# Side-chain requirements of a nanobody against a TusA family sulfurtransferase

The surface covered by the nanobody comprised a helix with exposed hydrophobic side chains, a neighbouring strand and acidic loops. It belonged to a TusA family sulfurtransferase from Alphaproteobacteria. All structures and binding effects were computed rather than measured, and may be mistaken.

Target sequence: MDIATTIDARGLLCPLPVLRLRKVLAALPAGAVVELLATDGASWIDVPHFCTQGGHVLISAEDRPGLRYLVRKG

Starting nanobody: EVQLVESGGGLVQPGGSLRLSCAASGFTFSDEYMSWVRQAPGKGLEWIGRINPDGDTDYNPSLKSLVTISRDNSKNTLYLQMNSLRAEDTATYYCATLITYGGRVTPLYWGQGTTVTVSS

In silico complex, binder last:
């Protein structure tokens, strides 16, 4: 799987990780995969919620060794 | 057929306490992170906290002195204990989960919510 870019949002609090994700995805073509790294536990709700509202696909969500999301732009 | 059903809401006076419950079914409750979220009237969603399968919690820093999240895996039930309630805690409270199967994820699941009104 080719990751178009990785967003390092570790240390940022809600809503900043999702705002960064939205900005990066807006600049990419449909089908592009973005990796998001986070530390704020709110992201476990915010990222899936954003993907559903925005028509993106949450490919994976992991919490070890830290919060890591793969999102495919819809 | 994932179901999340919140209960325990109601009218409470300022300074009071309340425990909310979330009954879960249709998935392996003990394997999943569970979260509480609230929505005050006319406001957006506000994350309260998350509890992992082994009981570790992570809270919204602005709320952590007021709330405690716990779970009883034998009863498939998530709890939210709220203390020292204020008028601004008036909201509909939801439990939510993102179900993962070794890295594969589902859409986010929500309950219908239970309403807490804090009024003197």
């Amino acid at each position: 799987m080719d990751i178009a870019t990785t967003i390092d949002a570790r240390g940022l609090l809600c809503p900043l990780p999702v705002l960064r994700l939205r900005k990066v995805l807006a600049a990419l073509p449909a089908g592009a995969v973005v990796e998001l790294l986070a530390t704020d536990g709110a992201s476990w709700i915010d990222v899936p919620h954003f993907c559903t509202q925005g028509g993106h696909v949450l490919i994976s969500a992991e919490d070890r060794p830290g919060l890591r999301y793969l999102v495919r732009k819809g | 057929e994932v179901q999340l059903v919140e209960s325990g809401g109601g009218l409470v006076q300022p300074g009071g306490s309340l425990r909310l419950s979330c009954a879960a079914s249709g998935f392996t409750f003990s394997d999943e992170y569970m979260s509480w979220v609230r929505q005050a009237p006319g406001k957006g969603l506000e994350w309260i906290g998350r509890i992992n399968p082994d009981g570790d919690t992570d809270y919204n820093p602005s709320l952590k002195s007021l709330v405690t999240i716990s779970r009883d895996n034998s009863k498939n039930t998530l709890y939210l204990q709220m203390n020292s309630l204020r008028a601004e805690d008036t909201a509909t409270y939801y439990c939510a989960t993102l179900i993962t199967y070794g890295g594969r994820v589902t859409p986010l699941y929500w309950g219908q919510g239970t309403t807490v009104t804090v009024s003197s």

Numbering is sequential along each chain and follows no antibody scheme. Initially, binder Y33, R50, L98 and T100 surrounded target W44, while binder S35, V37, L108 and W110 met target I45. Each trial mutated the best binder so far, termed the template, and was compared with it.

## Trial 1. R50S/D58T/T100E/R104K

Binder R50 and T100 touched target W44, and R50 paired with target D63. Binder D58 hydrogen-bonded to the target's G41 backbone, while R104 had no steady partner. With all four mutated, predicted affinity fell sharply. No reliable pose emerged, and no single mutation could be blamed.

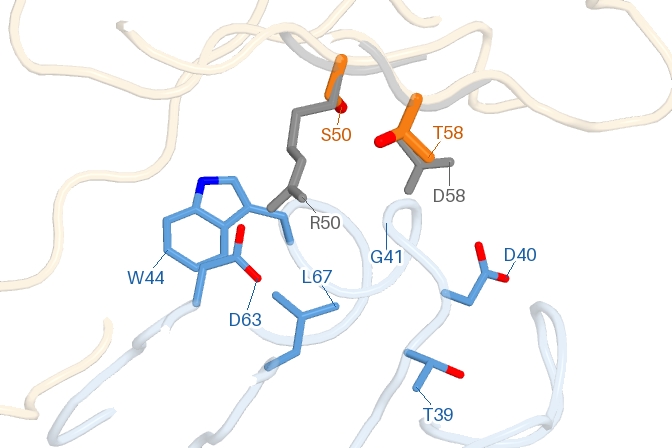
D58T and R50S laid onto the template's pose near target D40, G41, W44 and D63, with old side chains gray, new ones orange and target residues blue. Only one of the repeated predictions is pictured each time, with dashes for its possible hydrogen bonds; some don't hold up in repeat predictions, and the text doesn't count them.

## Trial 2. L98I

In CDR3, L98 lay against target W44, P48 and L58. Predicted affinity after L98I was improved, and the variant became the template. Isoleucine kept the first two contacts but lost the third, and binder W110 left target I45. These losses did not explain the gain.

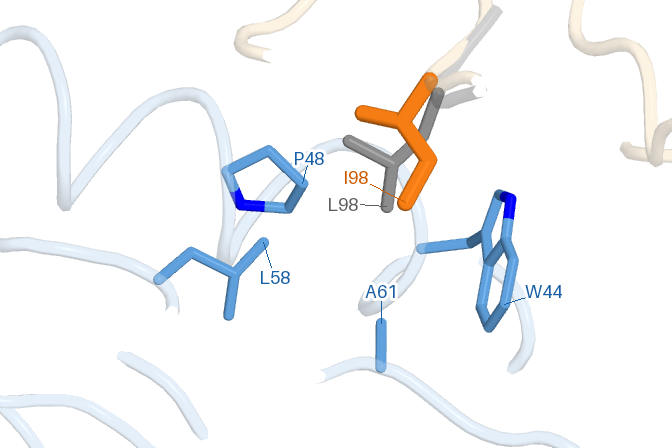
L98I beside target W44, P48 and L58.

## Trial 3. R50H

In CDR2, R50 rested on target W44 and formed a salt bridge with target D63. Modelled in the complex, R50H appeared a far weaker binder. Histidine touched only target G41, and binder V105 lost target A61. The shorter, largely neutral ring probably offered too little to replace arginine's interactions.

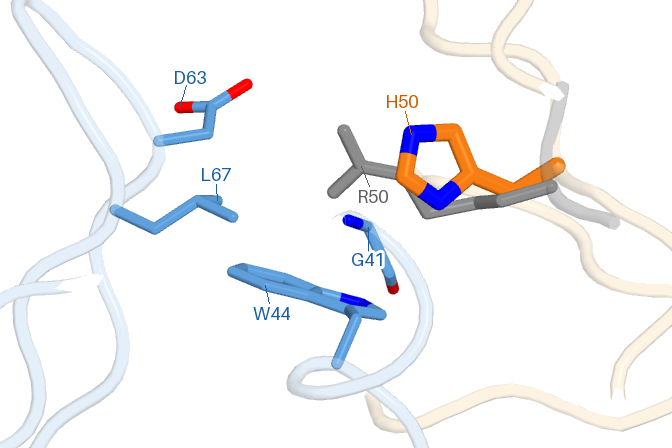
R50H among target G41, W44 and D63.

## Trial 4. D54E

D54, in CDR2, formed a salt bridge with target R64. The prediction marked D54E as having little effect on affinity, and the template stood. Glutamate kept the bridge, suggesting that either acid could reach, while binder R50 shifted its packing from target W44 to G41.

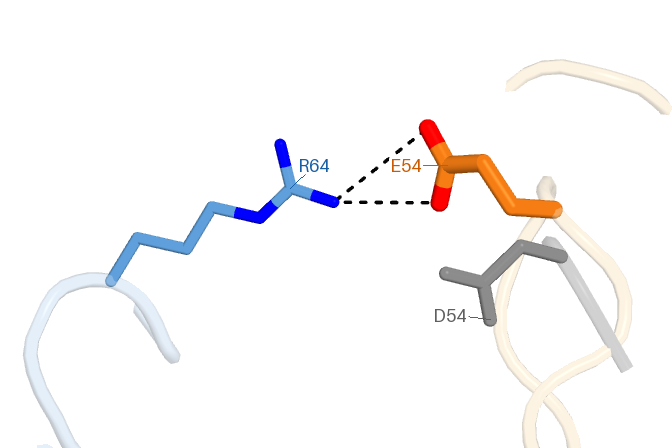
D54E beside target R64.

## Trial 5. V105A

V105, in CDR3, lay along target strand residues L58, S60 and A61. V105A seemed inconsequential for predicted binding and was not retained. Alanine lost the A61 contact but gained a backbone-to-backbone hydrogen bond with target I59, which may have offset the reduced packing.

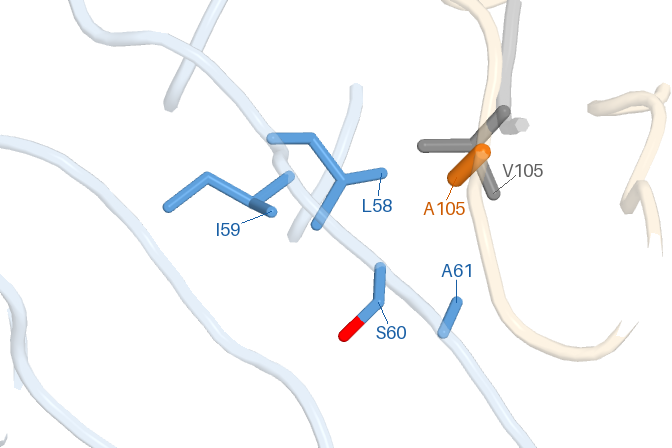
V105A along target L58, I59, S60 and A61.

## Trial 6. R50N

Asparagine replaced the arginine that engaged target W44 and D63. Computed association was on par with the template, which was kept. N50 lost both contacts, and binder T100 also left W44, but the amide hydrogen-bonded to the target's G41 backbone. That bond possibly compensated, implying that the salt bridge was replaceable.

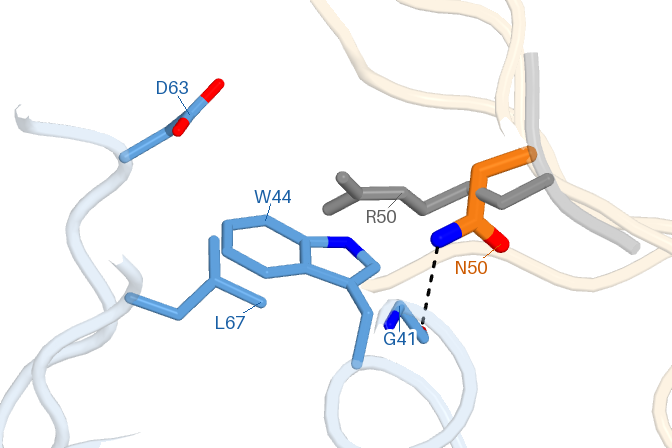
R50N near target G41, W44 and D63.

## Trial 7. S35T/D54L/D58S/T100F

The four original residues contacted target I45, R64, G41 and W44, respectively. Through these mutations, modelled affinity dropped steeply, and the binder could not be placed with confidence. Lost polar interactions or crowding by phenylalanine may have contributed.

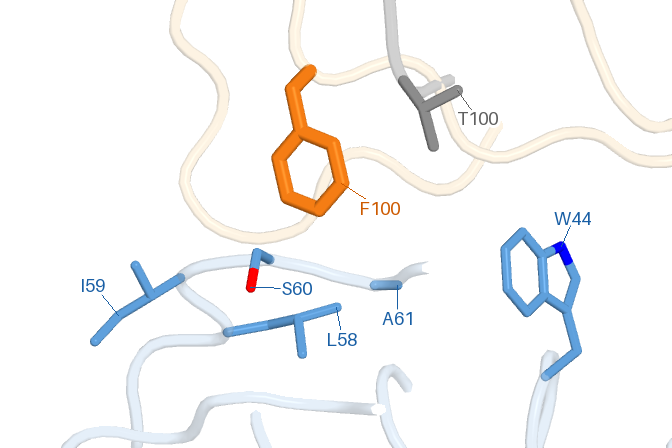
T100F near target W44 and the strand from L58 to A61.

## Trial 8. Y33F/R50P/N52D/I98L

Binder Y33, in CDR1, and R50 each engaged target W44 and D63, I98 touched target W44 and P48, and N52 lacked a stable contact. Expected affinity after the mutations was greatly reduced, with no dependable pose. Neither phenylalanine nor proline could supply the former polar bonds to D63, and proline might also have distorted the binder's backbone.

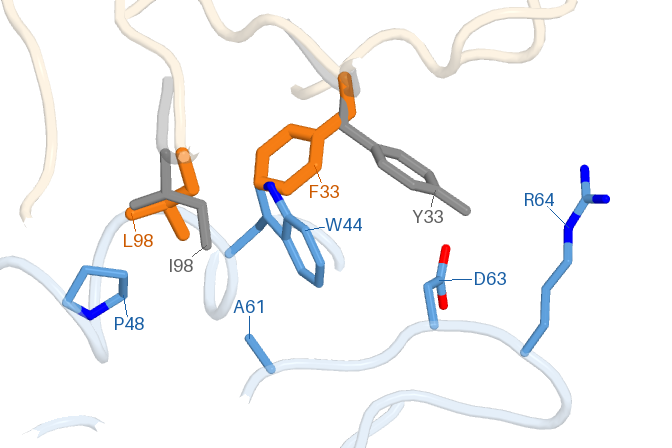
I98L and Y33F overlaid on the template's pose near target W44, P48 and D63.

## Trial 9. N52S

N52, in CDR2, had no persistent target contact. The modelled N52S variant seemed no different as a binder and was set aside. Serine likewise found no partner, consistent with a peripheral position, although binder R50 again moved its packing from target W44 to G41.

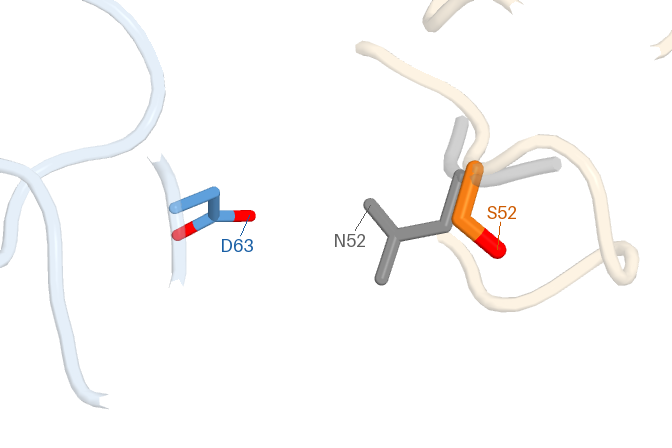
N52S with target D63.

## Trial 10. R50A

This mutation cut the side chain contacting target W44 and D63 down to a methyl group. The prediction flagged a large loss of affinity and yielded no trustworthy pose. Alanine presumably failed because it supplied neither arginine's contacts nor asparagine's alternative hydrogen bond.

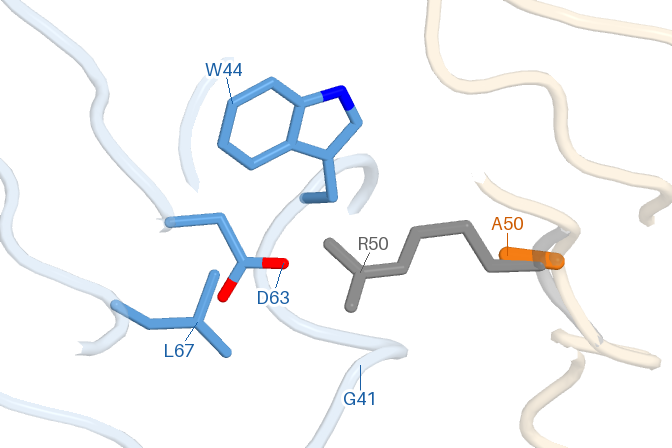
R50A superimposed on the template's pose near target G41, W44 and D63.

## Trial 11. Y33R/R50I/D54E/I98W

Binder Y33, R50 and I98 bordered target W44, the first two also engaging target D63, while D54 paired with target R64. The combination seemed highly unfavorable to predicted binding, and its placement was uncertain. Because D54E alone had been tolerated, the three mutations around W44 were the likelier cause.

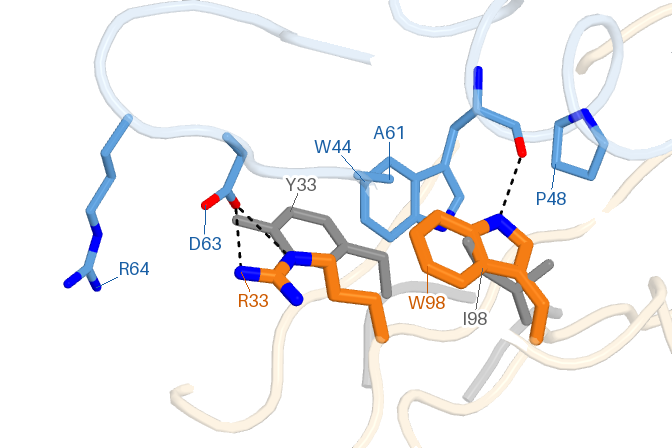
I98W and Y33R near target W44, P48 and D63.

## Trial 12. I99L

I99, in CDR3, made no steady contact with the target. For the binder carrying I99L, computed association was favored, and this variant, which retained L98I, became the template. Leucine also made no steady contact, and binder V105 lost target A61. The contacts left the gain unexplained, although an effect on loop shape was conceivable.

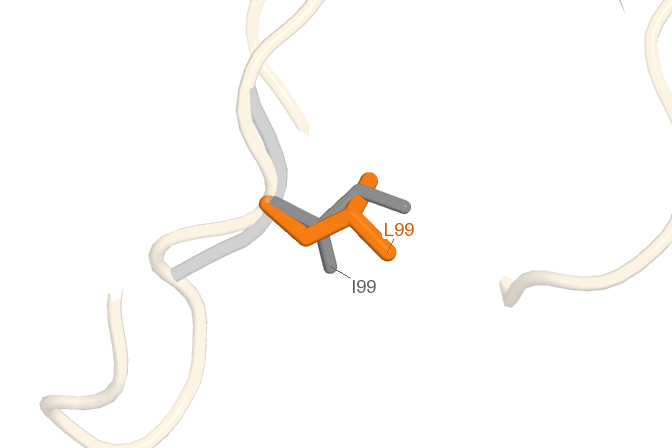
I99L, with no target residue near enough to be drawn.

## Trial 13. V105A

V105 now lay against target L58, I59 and S60. With V105A, predicted affinity fell, and the template was kept. Alanine made the same contacts as in trial 5, including the backbone bond, but this time gave up packing against I59. The exchange apparently cost more once the loop carried I99L.

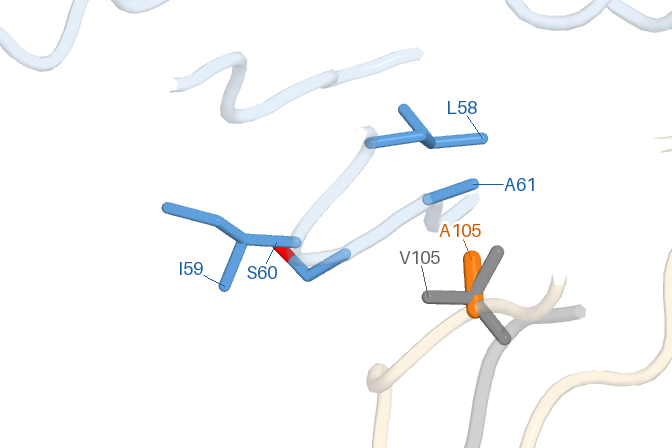
V105A beside target L58, I59 and S60.

## Trial 14. S35Y/N52D/D58T/T100F

Binder S35 touched target I45, N52 grazed target R64, D58 bonded to target G41, and T100 met target W44. Modelled affinity after the mutations was much reduced, and no convincing pose was obtained. Two aromatic rings in place of small side chains may have crowded the helix, although neither was tested alone.

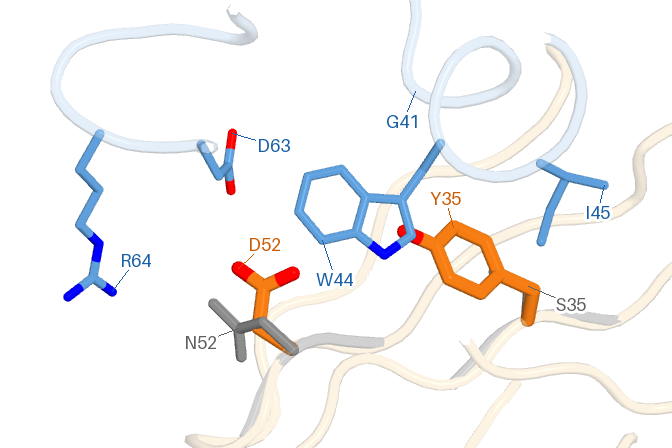
S35Y and N52D laid onto the template's pose near target W44, I45 and R64.

## Trial 15. R50Y/D58T/A96M/T100M

Binder R50 engaged target W44 and D63, D58 bonded to target G41, A96 brushed target I45, and T100 touched W44. The modelled variant appeared a much weaker binder. Y50 retained both partners, hydrogen-bonding to D63, which T58 only grazed; M96 met I45, and M100 reached target S60 and A61. However, the pose shifted, separating binder S35 from I45 and binder V105 from target L58 and I59. The new contacts probably did not repay those lost.

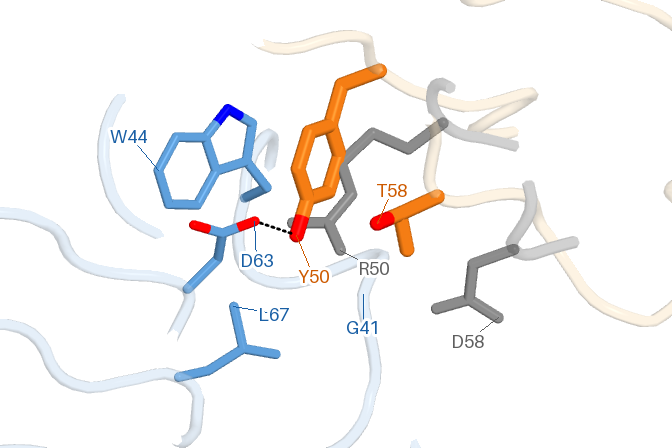
R50Y and D58T near target G41, W44 and D63.

## Trial 16. Y33F/R50Q/I98L/T100I

All four original residues touched target W44, and Y33 and R50 also bonded to target D63. The prediction indicated a severe affinity loss, without a well-defined pose. As in trial 8, altering both partners of D63 was a plausible but unisolated cause.

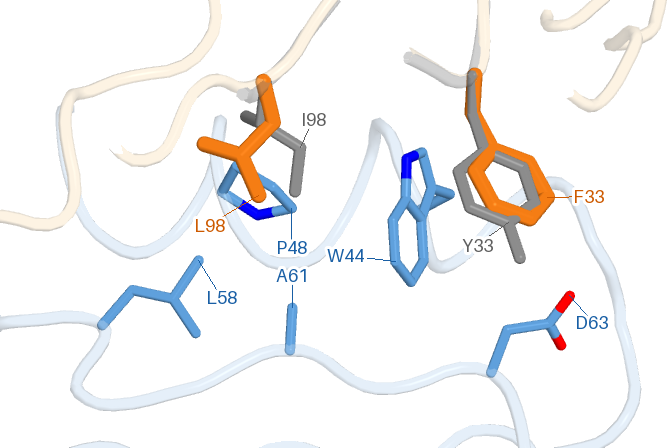
I98L and Y33F placed on the template's pose near target W44, P48, L58 and D63.

## Trial 17. E32Q/I98L/V105A/T106G

Binder E32, in CDR1, and T106, in CDR3, had no steady partners. I98 touched target W44 and P48, and V105 lay along target L58 to S60. Together, the mutations seemed favorable to predicted binding, and all were carried forward.

L98 regained target L58, while binder A105 and G103 formed backbone-to-backbone hydrogen bonds with target I59 and A61, respectively. Binder L108 moved from target I45 to P48, and binder W110 returned to I45. Q32 and G106 made no steady contacts. Glycine's flexibility may have helped CDR3 align with the strand, but the individual contributions were not separated.

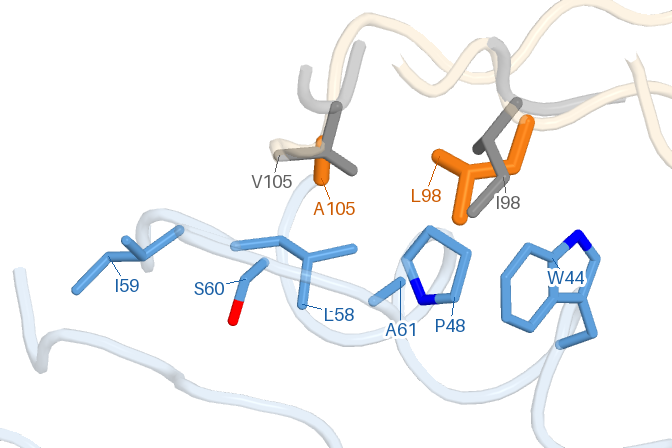
V105A and I98L against target W44, P48 and the strand from L58 to A61.

## The resulting design and the target's preferences

Trial 17 gave the best design, with a confidently modelled interface and far better predicted binding than the start. Its net mutations were E32Q/I99L/V105A/T106G, position 98 having returned to leucine.

Final nanobody: EVQLVESGGGLVQPGGSLRLSCAASGFTFSDQYMSWVRQAPGKGLEWIGRINPDGDTDYNPSLKSLVTISRDNSKNTLYLQMNSLRAEDTATYYCATLLTYGGRAGPLYWGQGTTVTVSS

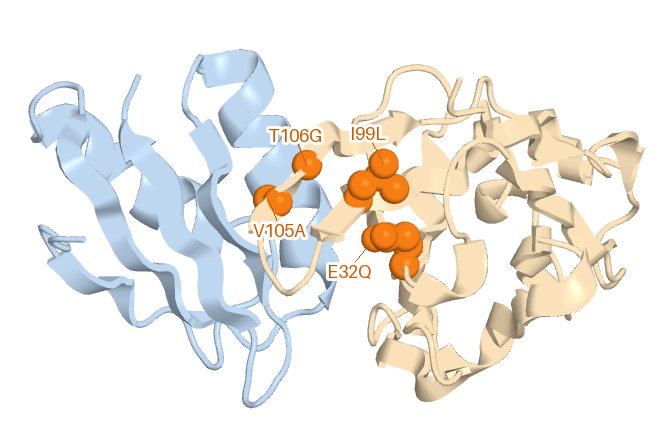
The final complex, with the target pale blue, the binder pale orange and side chains differing from the start as orange spheres.

The predictions favored a binder that enclosed the target helix in aromatic, aliphatic and small polar side chains. Binder Y33, R50, L98 and T100 surrounded target W44, and binder S35, V37 and W110 covered target I45. At the flanks, binder W47 met target G41 and A42, and binder L108 met target P48 and H49. Polar anchoring came from Y33 and R50 at target D63 and from binder D58 at the G41 backbone. Of the single replacements for R50, only asparagine was tolerated.

In CDR3, the predictions favored leucine or isoleucine at 98, depending on context, leucine at 99, and backbone pairing with the target strand. Alanine at 105 featured in a gain only alongside other mutations, including glycine at 106. They argued against histidine or alanine at 50, and against combinations that disturbed binder Y33, S35, D58 or T100, although none of those four positions was mutated alone.